Biochemist: The target is a DUF1016 N-terminal domain-containing protein from an unclassified Wolbachia.

Target sequence: MDIATSLLGDISNLIDRAKNHLATHFNSTLVLLNWEIGFRIDQDILKHKRADYGKRIISQLAKELQIKYGRGFDRASLFRMVQFSKFFPDQEIVATLSQQLSWSHFVEIITISDDLKRSYYLEMCRIELAIFS

Starting binder: NEELIEILKEFEEYLDRMIKKIEELIDIAKGMDDDGNPEVWDKIIKGFEKLLKQAKRLKKIVKKMRKELEEIEKKNQ

Co-folded model of the target and the binder:
């Protein structure tokens, strides 16, 4: 029996488990961050009700974030975060779902305009993740 | 062996990218943590800070393993 082959298998398994642990917690926390960003933008913008003023504020925010942190915070992404917080107003439900669904799953869900199709897609995603858990 | 060393190098690079991204997200969260829902922002920041500690600790371990394997490979070659 080759010790190098057994060690390779053990280390590869450790790396896979570590990546999975980090990715799950990263995705869960990222979803919560994006929800809160969207919620805060919605509260600040909806409260004022001036669409042109709100668009300038969101555009300025996106520009500043994009310069500092890259394309993940462009104007389109910020509006998607706003949509997300409005579609899922209960933060506890988001926290639970984010343990099973990534941000990209949520983005796909919120772009579905038909409420019934969106609910069906969400349930299919949850079932698929539960089967592979 | 060289295959395992390369796998560890690639994992170190993955961890470096994750650490950088987490640090950026912590900065964003702290910049927004000045009103509204302080308990929710604290939860997000602490979540990323825990991940940052875990990723940094894991990087140290992986780097040590890679260097030990490189020394063994050098002695055998």
């Amino acid at each position: 029996m080759d010790i190098a082959t057994s060690l390779l298998g053990d280390i590869s398994n450790l790396i896979d488990r570590a990546k999975n642990h980090l990715a799950t917690h990263f995705n869960s926390t990222l979803v919560l961050l994006n929800w809160e960003i969207g919620f805060r933008i919605d509260q600040d913008i909806l409260k004022h009700k001036r669409a042109d003023y709100g668009k300038r504020i969101i555009s300025q925010l996106a520009k500043e974030l994009q310069i500092k942190y890259g394309r993940g915070f462009d104007r389109a992404s910020l509006f998607r975060m706003v949509q997300f917080s409005k579609f899922f107003p209960d933060q506890e439900i988001v926290a639970t779902l984010s343990q099973q669904l990534s941000w990209s799953h949520f983005v796909e869900i919120i772009t579905i305009s038909d409420d019934l199709k969106r609910s069906y897609y969400l349930e299919m995603c949850r079932i698929e993740l539960a089967i592979f858990s | 062996n060289e295959e395992l060393i390369e796998i560890l190098k690639e994992f170190e690079e993955y961890l470096d990218r994750m650490i950088k991204k987490i640090e950026e997200l912590i900065d964003i969260a702290k910049g927004m943590d000045d009103d509204g829902n302080p308990e929710v922002w604290d939860k997000i920041i602490k979540g990323f800070e825990k991940l940052l500690k875990q990723a940094k600790r894991l990087k140290k371990i992986v780097k040590k393993m890679r260097k030990e394997l490189e020394e063994i490979e050098k002695k055998n070659q």

All structures and outcomes here are computed predictions, with nothing measured in the lab.

What does the binder substitution K21R do?

Structural biologist: K21, in the binder's first helix, rests against target F26. With arginine, the modelled interface improves. R21 keeps that contact and adds a hydrogen bond to the backbone of target Y69, probably thanks to its longer reach and branched polar tip. K21R is carried forward.

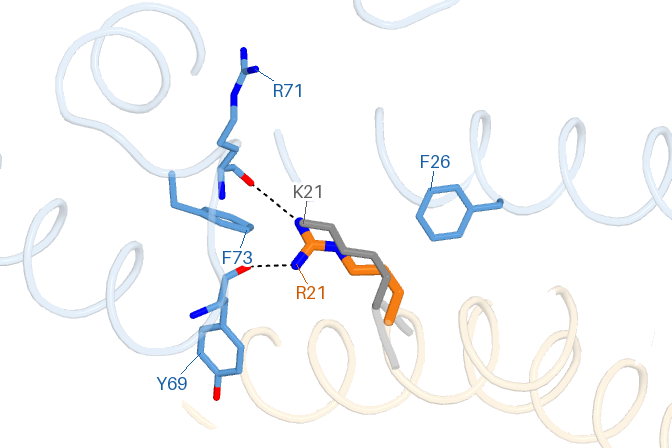
K21R is shown with the old side chain in gray, the new one in orange, and target F26, Y69, R71 and F73 in blue. These views use one predicted model apiece and draw its polar contacts as dashes; a bond that most other predictions lack is treated as absent in the text.

Biochemist: What about L4V/A29L, both in the first helix?

Structural biologist: L4 lies against target L8 and I11, while A29 only grazes target L33. This design is predicted to bind far more weakly and has no reliable placement on the target. Valine may be too short or leucine too bulky, but their effects can't be separated.

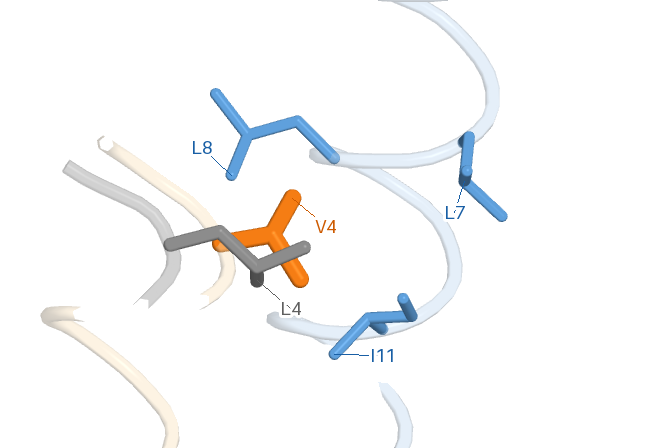
L4V is shown beside target L7, L8 and I11.

Biochemist: And M18F, midway along that helix?

Structural biologist: M18 contacts target L22. With phenylalanine, predicted binding is about the same. The ring reaches target F26 as well as L22, apparently without net benefit, so methionine stays.

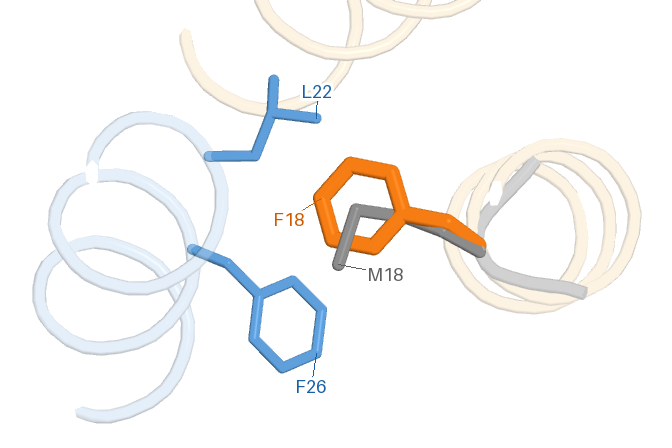
M18F appears with target L22 and F26.

Biochemist: What happens with a ring one turn earlier, L15F?

Structural biologist: L15 makes only glancing contact with target L22. The modelled interface deteriorates sharply. F15 does settle against L22, and binder F11, L58 and M65 gain contacts, but binder E3 loses target L8. The ring may shift how the helices sit, though the contacts don't explain so large a loss.

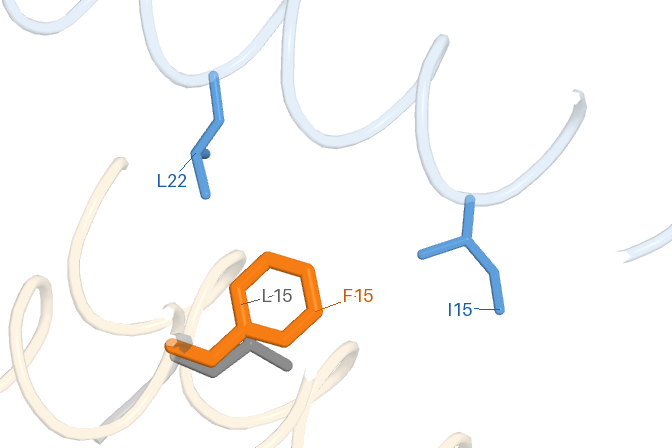
L15F is drawn near target I15 and L22.

Biochemist: How does D33G fare?

Structural biologist: D33, near the end of the first helix, just brushes target R40. Glycine is expected to help, although it makes no lasting target contact. It might ease the turn between the helices or relieve repulsion among nearby aspartates, but that is conjecture. D33G joins K21R in the best design so far.

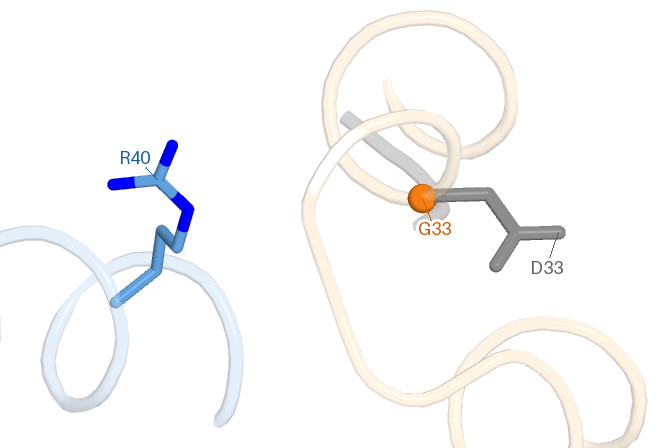
D33G is shown with target R40.

Biochemist: What does R21Y/F48W do to that design?

Structural biologist: R21 touches target F26 and now hydrogen-bonds to the backbone of target Y69 and R71. F48, in the second helix, sits against target F26, T29 and L33. The pair is expected to hurt badly, and no dependable bound arrangement emerges. Lost hydrogen bonds or crowding by tryptophan could each be responsible.

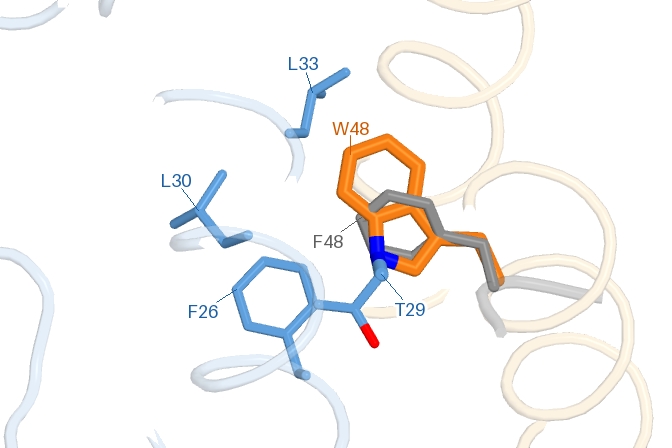
F48W is pictured among target F26, T29, L30 and L33.

Biochemist: How about I28R?

Structural biologist: I28, in the first helix, nestles among target L65, Y69 and F73. The arginine design is predicted to bind much more weakly. R28 retains only F73, binder L25 loses its own contact with that ring, and binder R21 loses its bonds to the target backbone. A charged group probably suits this hydrophobic patch poorly and unsettles its neighbours.

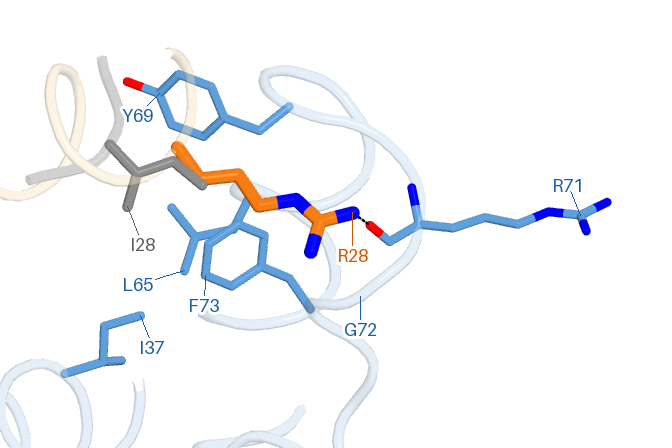
I28R is shown with target residues including L65, Y69 and F73.

Biochemist: And R21Y on its own?

Structural biologist: R21 links target F26 with the backbone of target Y69 and R71. With tyrosine, the modelled interface deteriorates greatly. Y21 still meets F26, but the backbone bonds are gone, which likely outweighs a new hydrogen bond from binder W41 to target E36. Since R21Y suffices for a large loss, the earlier pair gives no verdict on F48W.

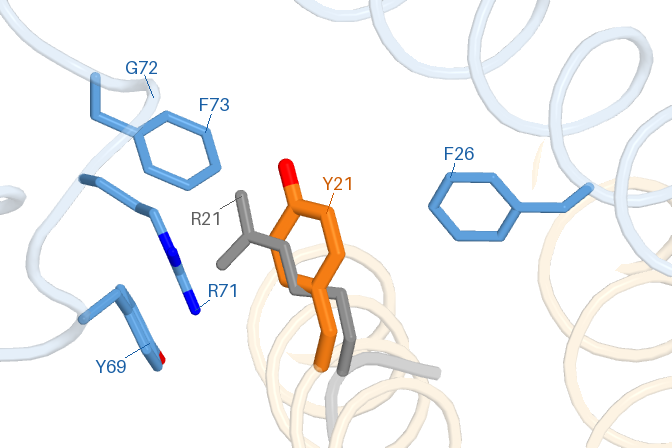
R21Y appears beside target F26, Y69, R71, G72 and F73.

Biochemist: What follows from L8K, early in the first helix?

Structural biologist: Binder L8 lightly touches target I11 and I15. Lysine is expected to hurt a great deal. It grazes only I11, while farther away binder W41 loses target I37 and gains a hydrogen bond to target E36. Placing a charge in hydrophobic surroundings may be costly even where direct contact is slight.

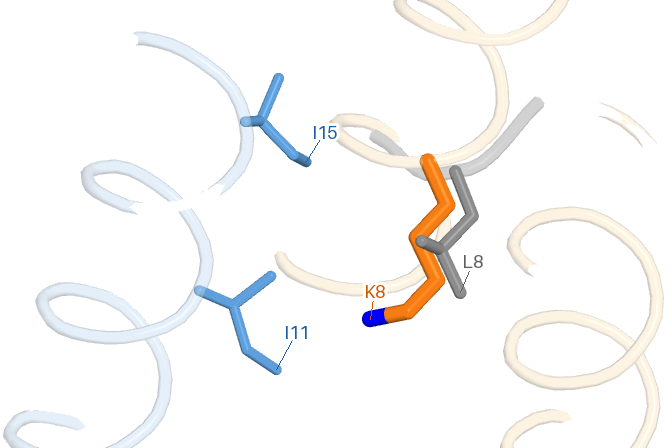
L8K is drawn with target I11 and I15.

Biochemist: What about I28F/L51F, one in each helix?

Structural biologist: I28 contacts target L65, Y69 and F73, and L51 contacts target L22, H25 and F26. The design is predicted to bind far more weakly, with a placement too uncertain to read contacts from. One or both sites may lack room for a rigid ring.

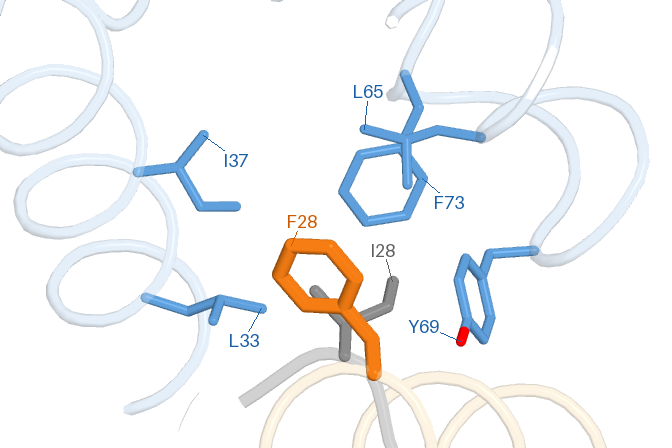
I28F is shown among target L33, I37, L65, Y69 and F73.

Biochemist: How does D27Q compare with the best design so far?

Structural biologist: D27, in the first helix, leans on target Y69. The modelled interface deteriorates with glutamine. Q27 forms a backbone hydrogen bond with Y69, but binder E24 loses that residue and binder R21 loses its bonds to the target backbone. The new bond seems a poor trade, and aspartate stays.

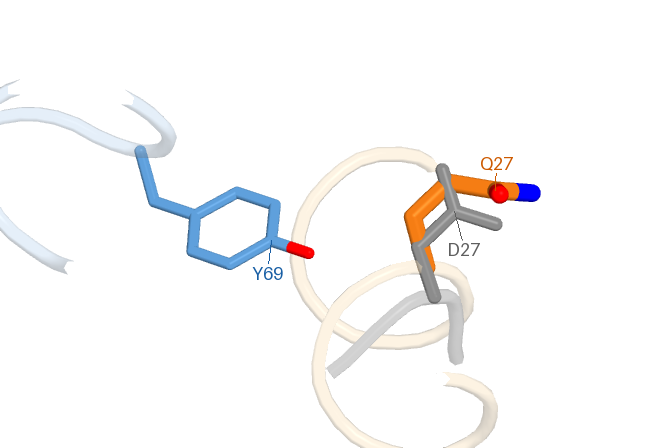
D27Q is pictured next to target Y69.

Biochemist: And R21M?

Structural biologist: R21 again starts against target F26, bonded to the backbone of target Y69 and R71. Methionine is expected to hurt severely. Like tyrosine, it preserves the F26 contact without those bonds. Together with the gain over lysine, this suggests that arginine's hydrogen-bonding tip is what sets it apart.

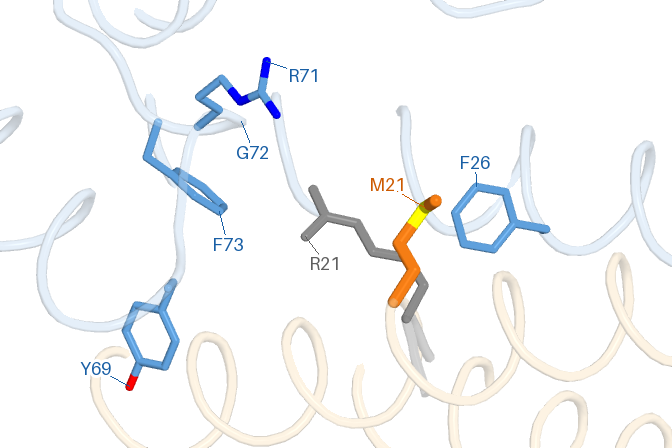
R21M is shown near target F26, Y69, R71, G72 and F73.

Biochemist: What does M18V do?

Structural biologist: M18 rests on target L22. With valine, the design is predicted to bind more weakly. V18 has no stable target contact, and binder D35 loses its salt bridge to target R40, though hydrogen bonds appear elsewhere. Since phenylalanine is tolerated, this position probably needs more reach than valine offers.

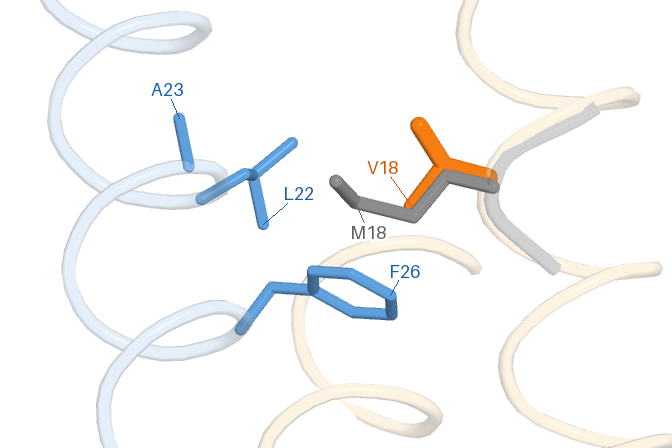
M18V appears with target L22, A23 and F26.

Biochemist: How about Y14W/I28L, both in the first helix?

Structural biologist: Y14 lies along target K19, and I28 touches target L65, Y69 and F73. This design is predicted to bind more tightly. W14 spans target K19 and L22, while L28 keeps Y69 and F73, gives up L65 and adds a backbone hydrogen bond with Y69. Binder D27 and Q54 gain hydrogen bonds to target Y69 and H21 respectively, although some contacts go, including binder R21's bond to target R71.

The broader ring and a better fit around Y69 may both contribute, but neither substitution can take the credit alone. Both are carried forward.

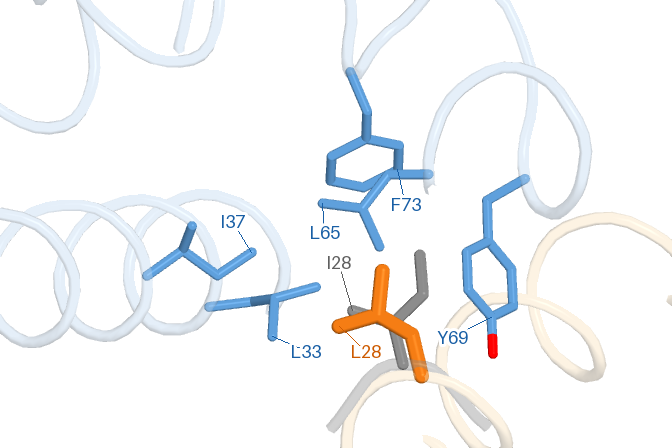
I28L is drawn among target L33, I37, L65, Y69 and F73.

Biochemist: What happens when N37P/Q54E is added?

Structural biologist: N37, in the connecting loop, has no persistent target contact here, and Q54, in the second helix, hydrogen-bonds to target H21. The modelled interface is essentially unchanged. Proline also stays clear of the target and glutamate keeps the bond, which may explain the tie. Neither is kept.

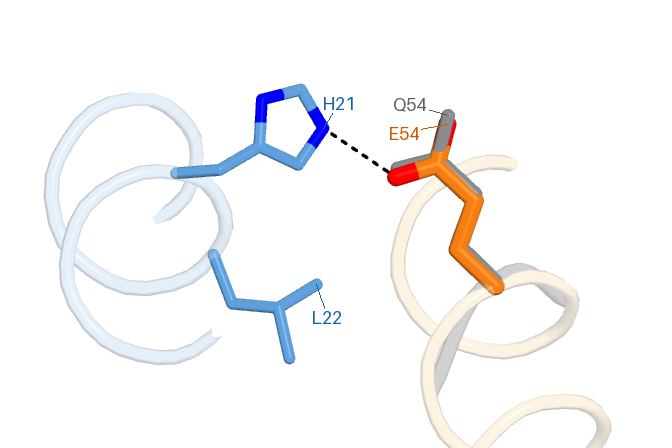
Q54E is shown beside target H21 and L22.

Biochemist: And I7L, near the binder's N-terminus?

Structural biologist: I7 contacts target L8. Predicted binding stays about level. Leucine meets target S12 and I15 instead, and binder Q54 loses its bond to target H21. This looks like an even exchange of contacts, and isoleucine remains.

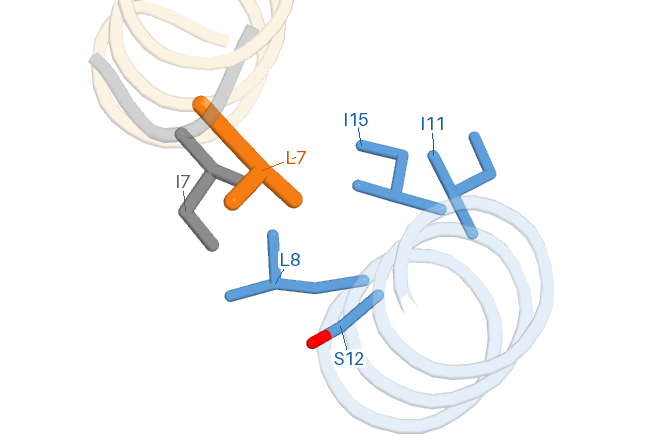
I7L appears with target L8, I11, S12 and I15.

Biochemist: What about D27L/L28I?

Structural biologist: D27 now forms a salt bridge with target K68 and both touches and hydrogen-bonds to target Y69. L28 contacts target Y69 and F73, with a backbone hydrogen bond to the former. The modelled interface deteriorates. L27 scarcely reaches Y69, I28 keeps the packing without the bond, and binder R21 also loses its bond to Y69. Disrupting this polar network is the likely cost, though each substitution's share is unknown.

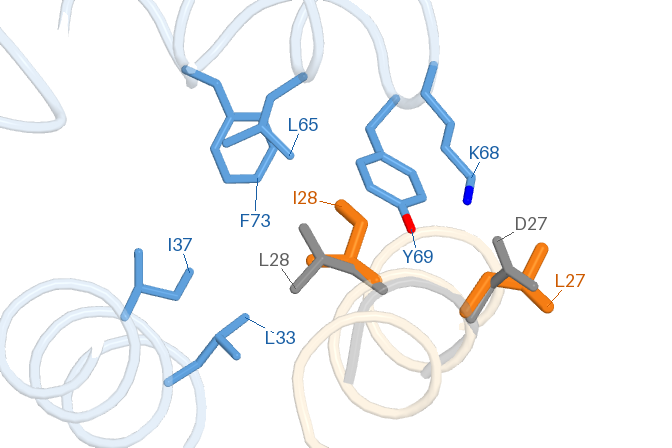
D27L/L28I is shown with target residues including K68, Y69 and F73.

Biochemist: How does E3K/F11L fare?

Structural biologist: In the first helix, E3 touches target L8, and F11 lies against target I15 and K19. The pair is expected to hurt. K3 only skims target L8, L11 keeps the ring's partners, and binder Q54 loses its bond to target H21. Leucine's smaller surface or the charge reversal could be responsible.

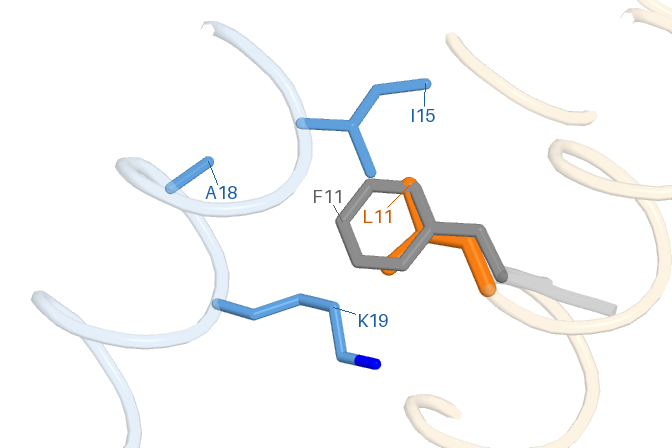
F11L is pictured near target I15, A18 and K19.

Biochemist: Which design is best overall?

Structural biologist: The one carrying Y14W/K21R/I28L/D33G, which is predicted to bind far more tightly than the starting binder and has a confidently modelled interface.

Final sequence: NEELIEILKEFEEWLDRMIKRIEELIDLAKGMGDDGNPEVWDKIIKGFEKLLKQAKRLKKIVKKMRKELEEIEKKNQ

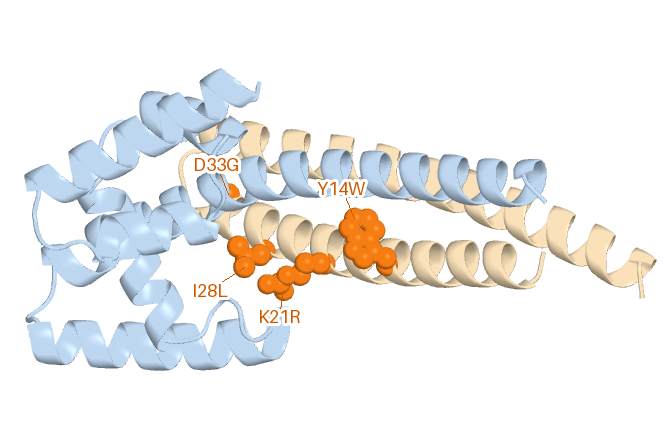
The whole final complex is shown with the target in pale blue, the binder in pale orange and the side chains that differ from the start as orange spheres.

Biochemist: So what does this target want from a binder?

Structural biologist: The predictions favor a long hydrophobic face built from both helices. Binder L4, I7, F11 and W14 cover the target from L8 to L22. Binder M18, I22, L25, F48 and L51 surround target F26, and binder W41 and I44 cover target L33 and E36. Several of these are never varied alone, so their importance is inferred from contacts.

Around target Y69, the predictions favor arginine at binder position 21 to reach the backbone, aspartate at 27 for polar contacts with target K68 and Y69, and an aliphatic side chain at 28, with leucine doing best in combination with W14. They also favor glycine at 33 and a long hydrophobic side chain at 18, while I7L and N37P/Q54E are tolerated.

They disfavor positive charge at binder positions 8 and 28, phenylalanine at 15, valine at 18, tyrosine or methionine at 21, and glutamine at 27. L4V/A29L, I28F/L51F, D27L/L28I and E3K/F11L count against a design as pairs, with no verdict on either member. Extra contacts alone don't ensure tighter predicted binding, so judge a substitution also by what its neighbours lose.